# A nanobody against a clostridial YhcH/YjgK/YiaL family protein

The starting design is a 123-residue nanobody that sets all three CDR loops against the strands and adjoining loops of its target, a YhcH/YjgK/YiaL family protein from Clostridia. All structures and binding effects here are computed, and none is measured.

Target sequence: MIYDLLANIGNYRGMNRNLDKAIDYLMTVDINTLPLGKTEIDGDRVFLQVMEARTHELTDESYEVHRDYMDIQIDIDGCEVIETALNGVTPIGEYRPDFQKAAACAGAGGRCVMGPGRFILCMAGEAHGPGGCLEKPEDIKKCVVKVAVADERP

Starting nanobody: QVQLQESGGGLVQAGGSLRLSCTASGRTDSINTMGWFRQAPGKDREFVAAIFRSGSIADNAGSVKGRFTISRDNAKNTVYLQMNSLKPEDTAVYYCAAAYEYRGVEDYYYDYWGQGTQVTVSS

The predicted pose of the binder on its target:
């Protein structure tokens, strides 16, 4: 998983063709102008969702894992904490494409303070807990870019 | 930590209207998205509509678009589903659901659930 300034996102090209499409889009389009809801960058392979959310207290059970897509998470308005878990991840309930709720022990990873101009890239299989409040619940606006892991190459 | 209570279900003739209500209680200060799902006998639970804390519509299912309207009153911690032009195929248990953020139409994206209210549309 990669936590950096959005201005640096071009440094991460070359890992996956679909990720390169997402990076190129984010380097050229001002996401602050996008409407709420889904925007397709390349059909179901690369798309984004602009959404409203409210931050909340994160718990050991606030994690999620994806198998088919990577996430690039970017805050448009406001700030959130996204926690990461490197190990000690236990699934909660059944997997349903493309979502697995999970738990992780205290100290399993880091706390990434998000806000405008920052991104986090979560690879498939990387547990992350989004939507954390800094001090108290606040309304935020965010963009989540979904990047299919499967690269259509012969 | 969040309790959801539906009301307003019942029996109605085809072409009629009902208004469902769902009141949230408990630790509601972290809830952004509220919505409605329904489950007909022998079928999977399906998405109906969702609304953000701002009052902006997050989504509506195509099968109810133009007939059902979701709204909310944040002062009462209540979401509403106005159901017009009801058809027998709208017969289902209607569930209120709540989430910290809207992730899509799948039921497993929602953190909290009500017990459901029965809507029966007779021909």
């Amino acid at each position: 998983m990669i936590y950096d300034l959005l201005a640096n996102i071009g440094n991460y090209r070359g890992m996956n063709r679909n990720l390169d499409k997402a990076i190129d889009y984010l380097m050229t389009v001002d996401i602050n102008t996008l409407p709420l809801g889904k925007t397709e960058i390349d059909g179901d392979r690369v798309f984004l969702q602009v959404m409203e959310a409210r931050t909340h207290e994160l718990t050991d059970e606030s994690y999620e894992v994806h198998r088919d897509y990577m996430d690039i998470q970017i805050d448009i308005d406001g700030c959130e904490v996204i926690e990461t878990a490197l190990n000690g991840v236990t699934p909660i309930g059944e997997y349903r494409p493309d979502f697995q709720k999970a738990a992780a022990c205290a100290g399993a990873g880091g706390r990434c303070v998000m806000g405008p101009g920052r991104f986090i890239l979560c690879m498939a299989g990387e547990a992350h807990g989004p939507g954390g409040c800094l001090e108290k619940p606040e309304d935020i606006k965010k963009c989540v870019v979904k990047v299919a892991v499967a690269d259509e190459r012969p | 930590q969040v309790q959801l209570q539906e009301s307003g279900g019942g029996l109605v003739q085809a072409g009629g209207s009902l208004r469902l209500s769902c009141t949230a209680s408990g630790r509601t200060d972290s809830i952004n998205t509220m919505g409605w799902f329904r489950q007909a006998p022998g079928k999977d639970r399906e998405f109906v509509a969702a609304i953000f804390r701002s009052g902006s519509i997050a989504d509506n299912a195509g099968s109810v678009k133009g007939r059902f309207t979701i709204s909310r009153d944040n002062a009462k911690n209540t979401v509403y589903l106005q159901m017009n032009s009801l058809k027998p195929e709208d017969t289902a248990v209607y569930y209120c659901a709540a989430a910290y953020e809207y992730r899509g139409v799948e039921d497993y994206y929602y953190d909290y659930w009500g017990q459901g209210t029965q809507v029966t549309v007779s021909s």

Numbering runs sequentially along each chain and follows no antibody scheme. CDR1 lies along target residues Ala53 to Glu57, while CDR2 meets the target's Leu36, Glu52, Arg54 and Asp139. CDR3 pairs its backbone with target Arg54 and reaches across to Glu64 and the loop from Arg96 to Phe99. Each trial mutates the nanobody and is compared with the template, the best design so far.

## Around the target's Ala53 to Glu57

Trial 1 makes p.Tyr100Lys in CDR3, where the tyrosine rests against target His56 and forms a backbone-to-backbone hydrogen bond with Arg54. Predicted binding is about the same, so the template stays. Lysine still meets His56, but the backbone bond goes. Elsewhere, binder Glu101 leaves target Ala53 and binder Arg103 picks up Phe99, changes that may offset one another.

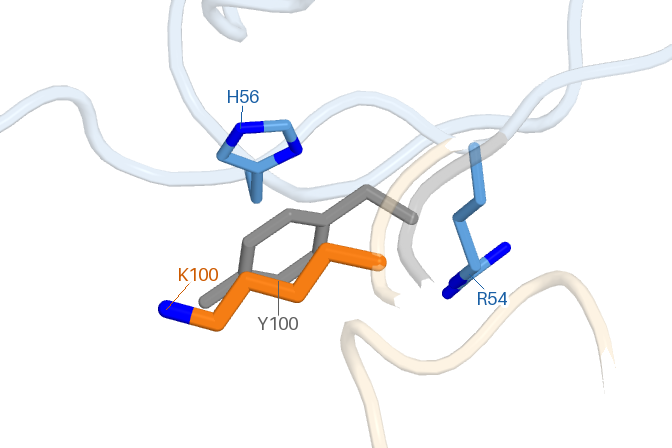
p.Tyr100Lys beside target Arg54 and His56, with the old side chain gray, the new one orange and target residues blue. Each close-up shows one of several predicted models, with close polar atoms joined by dashes; only those that persist from model to model count as bonds in the text.

In trial 2, p.Arg27Leu replaces a CDR1 arginine that forms a salt bridge with target Glu57. No real change is predicted, and arginine is retained. Leucine finds no lasting partner, though binder Asp29 now touches target Pro137. The bridge may be worth little, as is common for charge pairs exposed to water.

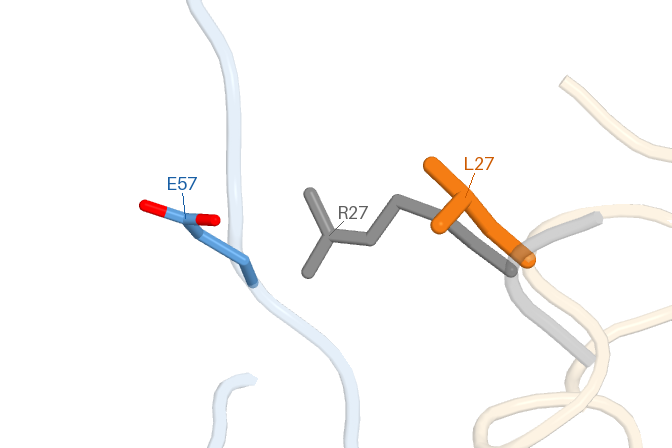
p.Arg27Leu near target Glu57.

Trial 3 tests p.Glu101Trp. This CDR3 glutamate lies against target Ala53 and pairs with Lys142, but also sits near the like-charged Glu80. The mutant is predicted to bind worse and is dropped. Tryptophan touches target Ala53, His56, Pro130 and Gly131, yet its bulk probably crowds the site. Wider contact need not mean a better fit.

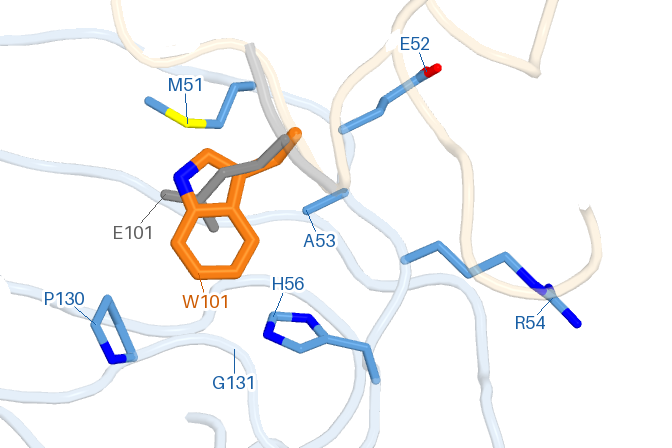
p.Glu101Trp among target Met51 to Arg54, His56, Pro130 and Gly131.

## CDR2 and the target's Glu52

Trial 4 brings p.Phe52Ser to CDR2, where the phenylalanine leans on target Leu36 and Glu52. The result is a predicted gain, and this design becomes the template. Serine gives up the packing and hydrogen-bonds to target Glu52. A small hydroxyl plausibly suits a carboxylate better than a nonpolar ring does, although the bond does not persist in every later model.

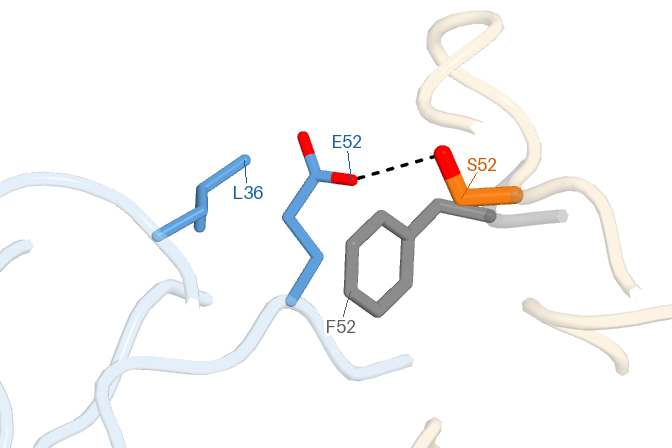
p.Phe52Ser beside target Leu36 and Glu52.

## CDR1 and the contact with the target's Arg96 loop

Trial 5 combines p.Asn32Val/p.Tyr108Glu. Asn32 of CDR1 sits against target Glu52 and Ala53, while Tyr108 of CDR3 covers Arg96 and Phe99 and hydrogen-bonds to the Pro97 backbone. A large predicted loss rules the pair out. The nanobody cannot be placed reliably, so there are no new contacts to read. Losing the aromatic ring could be costly, but so could the valine.

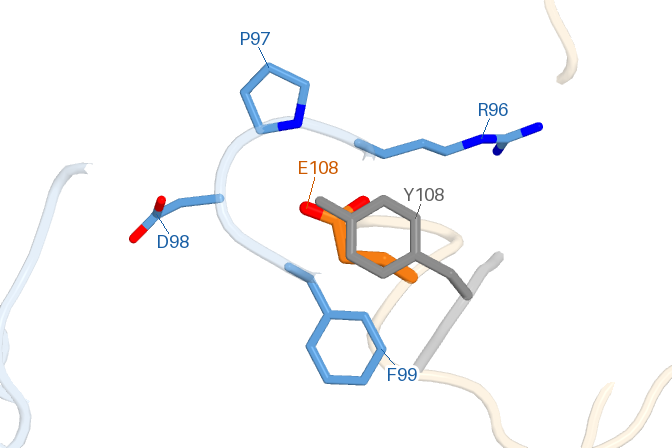
p.Tyr108Glu with target Arg96 to Phe99.

Trial 6 is p.Ile31Ala/p.Tyr108His, changing the same tyrosine along with a CDR1 isoleucine that only grazes target Arg54. This design is predicted to bind far worse and is set aside. Histidine keeps the packing and hydrogen-bonds to the target backbone at Arg96 and Pro97, while alanine has no stable contact. Binder Ser30 loses target His56, as Asp29 settles against Arg54 and Ser56 against Leu36. These shifts do not readily explain so large a drop, and neither mutation is isolated.

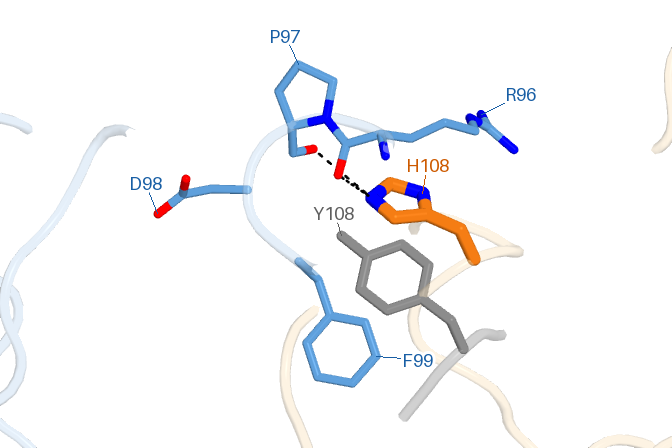
p.Tyr108His with target Arg96 to Phe99.

## Along the target's Glu52 to His56

Trial 7 introduces p.Ser56Ile/p.Tyr100His. Ser56 of CDR2 just brushes target Leu36 and Glu52, and Tyr100 has its backbone bond to Arg54 and its ring against His56. The pair is predicted to bind better, and both mutations enter the template. Each new residue keeps its predecessor's contacts, leaving the gain unexplained and the credit undivided.

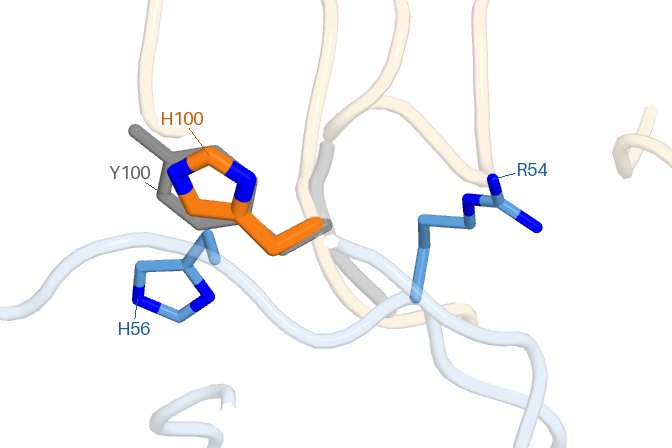
p.Tyr100His beside target Arg54 and His56.

In trial 8, p.Ile31Thr/p.Arg53Lys alters the isoleucine that skims target Arg54 and a CDR2 arginine that lies against Arg54, despite their like charges, while bridging to Asp139. Predicted binding worsens, so neither is kept. Lysine preserves the bridge and the repulsion but loses the packing, and threonine remains marginal. Arginine's flat guanidinium group can stack on another arginine, which may explain the loss, though the threonine could contribute.

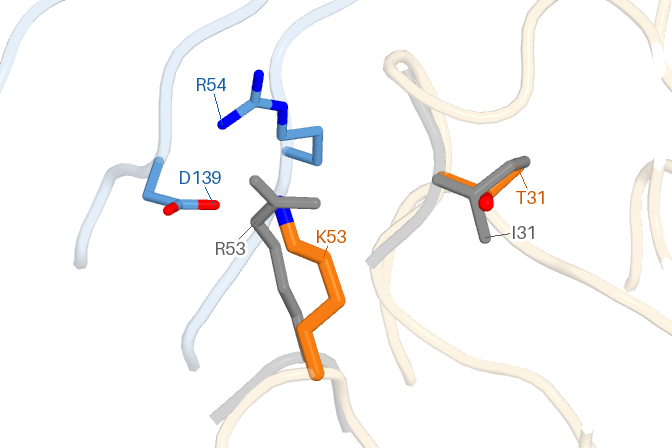
p.Ile31Thr/p.Arg53Lys with target Arg54 and Asp139.

Trial 9, p.Tyr102Trp, enlarges a CDR3 residue in slight contact with target Met51 and Glu52. The prediction hardly moves, and tyrosine stays. Tryptophan lies against Glu52 and forms a backbone-to-backbone hydrogen bond with it, but these additions bring no evident benefit.

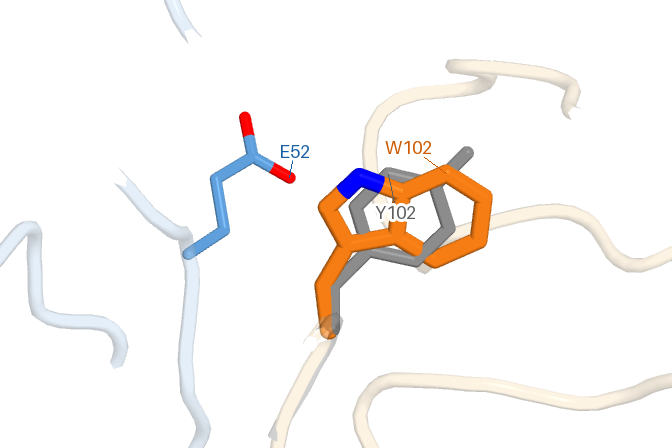
p.Tyr102Trp beside target Glu52.

Trial 10 applies p.His100Pro to the histidine that meets target His56 and the Arg54 backbone. The predicted loss is large, and the template stands. Both contacts survive, but neighboring binder Glu101 loses its bridge to target Lys142. Proline restricts the backbone and may strain CDR3 here.

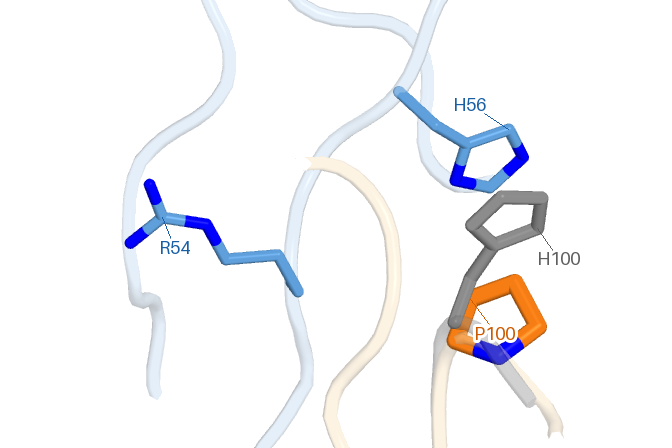
p.His100Pro beside target Arg54 and His56.

Trial 11 trims CDR2 with p.Ile56Val, where isoleucine lightly touches target Leu36 and Glu52. Binding is predicted to be essentially unchanged, so isoleucine remains. Valine is just as peripheral, and binder Arg103 gains a hydrogen bond involving backbone with target Gln49. Isoleucine's extra carbon seems to matter little.

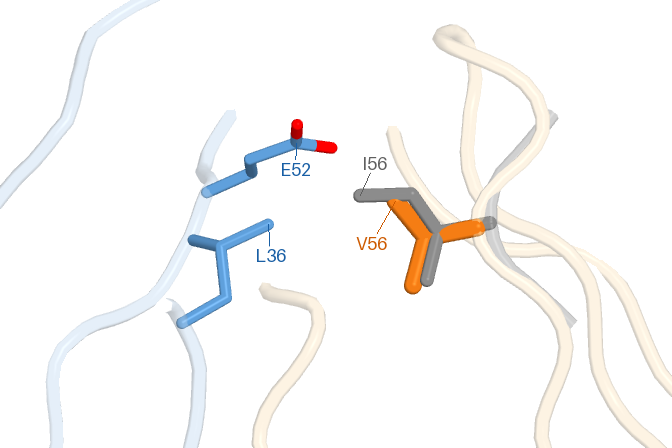
p.Ile56Val near target Leu36 and Glu52.

## CDR3 across the target's strands and loops

Trial 12 makes p.Glu101Ala, removing the side chain that touches target Ala53 and pairs with Lys142. This yields a predicted gain and a new template. Alanine keeps only the Ala53 contact. A methyl group probably fits this spot more easily, and stripping water from glutamate may have cost more than its salt bridge returned.

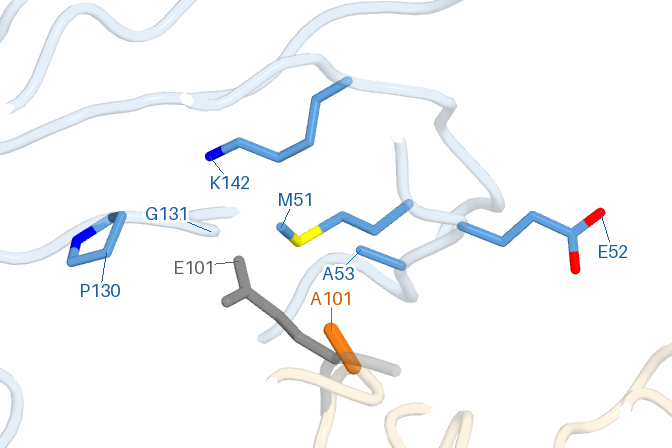
p.Glu101Ala among target Met51 to Ala53, Pro130, Gly131 and Lys142.

Trial 13 joins p.His100Pro/p.Arg103Gly. The histidine contacts target Arg54 and His56, and the arginine forms a salt bridge with Glu64. The design is predicted to bind much worse and is discarded. Proline keeps the histidine's contacts, glycine merely grazes target Gln49, and binder Tyr108 loses its bond to Pro97. Proline alone already gave a large predicted loss, so the value of the Glu64 bridge remains uncertain.

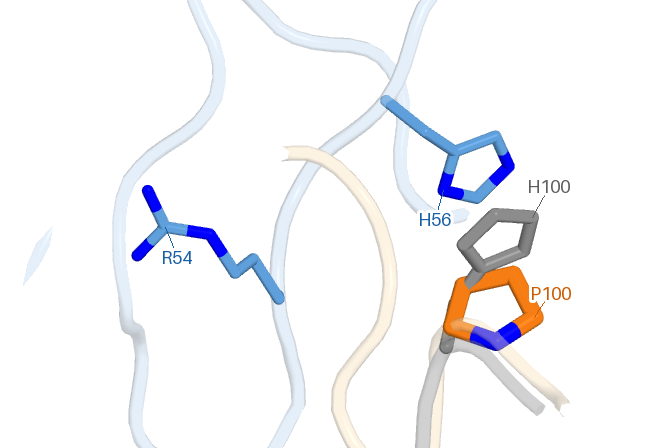
p.His100Pro with target Arg54 and His56.

Trial 14 tries p.His100Lys at the same contact with target Arg54 and His56. A large loss is predicted, and histidine stays. Lysine retains both contacts and binder Ser52 regains its bond to target Glu52, so the contacts offer no explanation. Lysine was about level with tyrosine in trial 1, but it now faces a different residue in a different template, and a neutral result need not transfer.

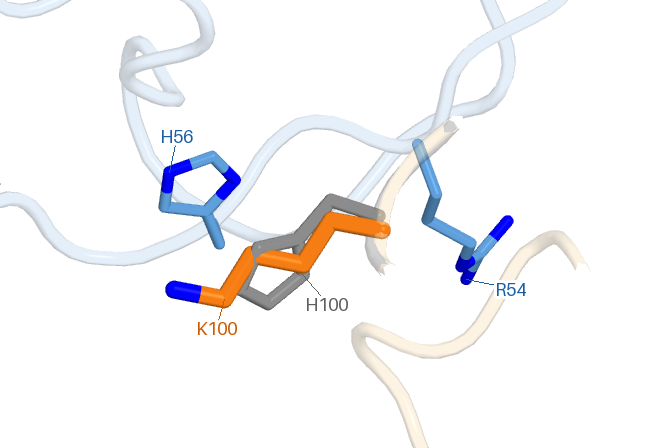
p.His100Lys beside target Arg54 and His56.

Trial 15 pairs p.His100Pro/p.Asp107Glu, changing the histidine at target Arg54 and His56 and a CDR3 aspartate that bridges to Arg96. Predicted binding falls steeply, leaving the template in place. Proline again holds its contacts, while the longer glutamate only brushes Arg96. The broken bridge may hurt, but proline could account for the loss by itself.

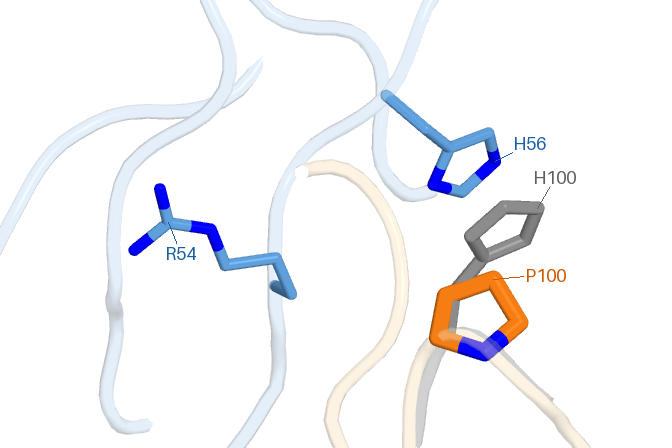
p.His100Pro near target Arg54 and His56.

Trial 16 is p.Ala101Asn, at the methyl group resting on target Ala53. The mutant is predicted to bind far worse and is not kept. Asparagine still touches Ala53 but adds no hydrogen bond. Together with the glutamate and tryptophan results, this suggests a tight spot that is unwelcoming to larger or polar groups.

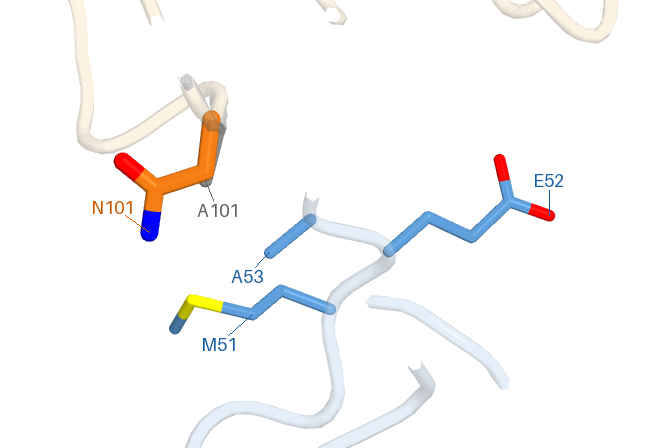
p.Ala101Asn with target Met51 to Ala53.

## The whole interface

The best design comes from trial 12 and carries p.Phe52Ser/p.Ser56Ile/p.Tyr100His/p.Glu101Ala. It is predicted to bind far better than the starting nanobody, and its interface is modelled with confidence.

Final nanobody: QVQLQESGGGLVQAGGSLRLSCTASGRTDSINTMGWFRQAPGKDREFVAAISRSGIIADNAGSVKGRFTISRDNAKNTVYLQMNSLKPEDTAVYYCAAAHAYRGVEDYYYDYWGQGTQVTVSS

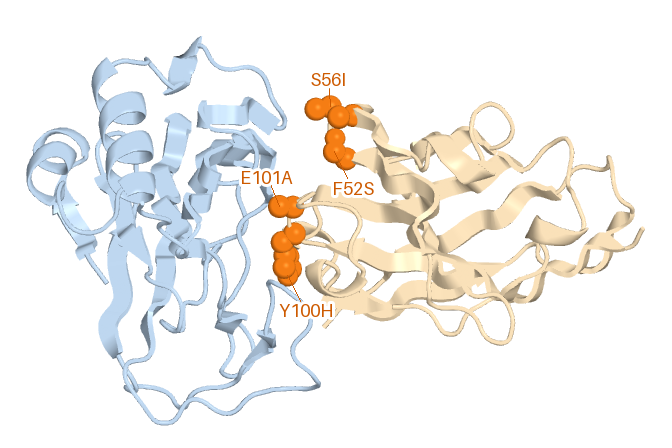
The final complex, with the target pale blue, the binder pale orange and side chains that differ from the start as orange spheres.

The predictions favor a binder that lies closely along the target's Glu52 to His56. The clearest preferences are in CDR3: histidine at binder position 100, pairing its backbone with target Arg54 and resting on His56, and alanine at 101 against target Ala53. In CDR2 they favor small, polar serine over phenylalanine at 52, with binder Ser54 hydrogen-bonding to target Glu52.

More tentatively, they favor keeping binder Arg53 against target Arg54 and Asp139, Tyr108 over Arg96 and Phe99, and Ile31 and Asn32 in CDR1, all of which were changed only in pairs. The bridges from binder Arg103 to target Glu64 and from Asp107 to Arg96 also persist, though their separate worth is unknown. Binder positions 27, 56 and 102 tolerate the single replacements tried.

The choices to avoid, by these predictions, are proline at 100, lysine in place of histidine there, and bulky or polar side chains at 101. On this surface, a close fit appears to count for more than extra contacts.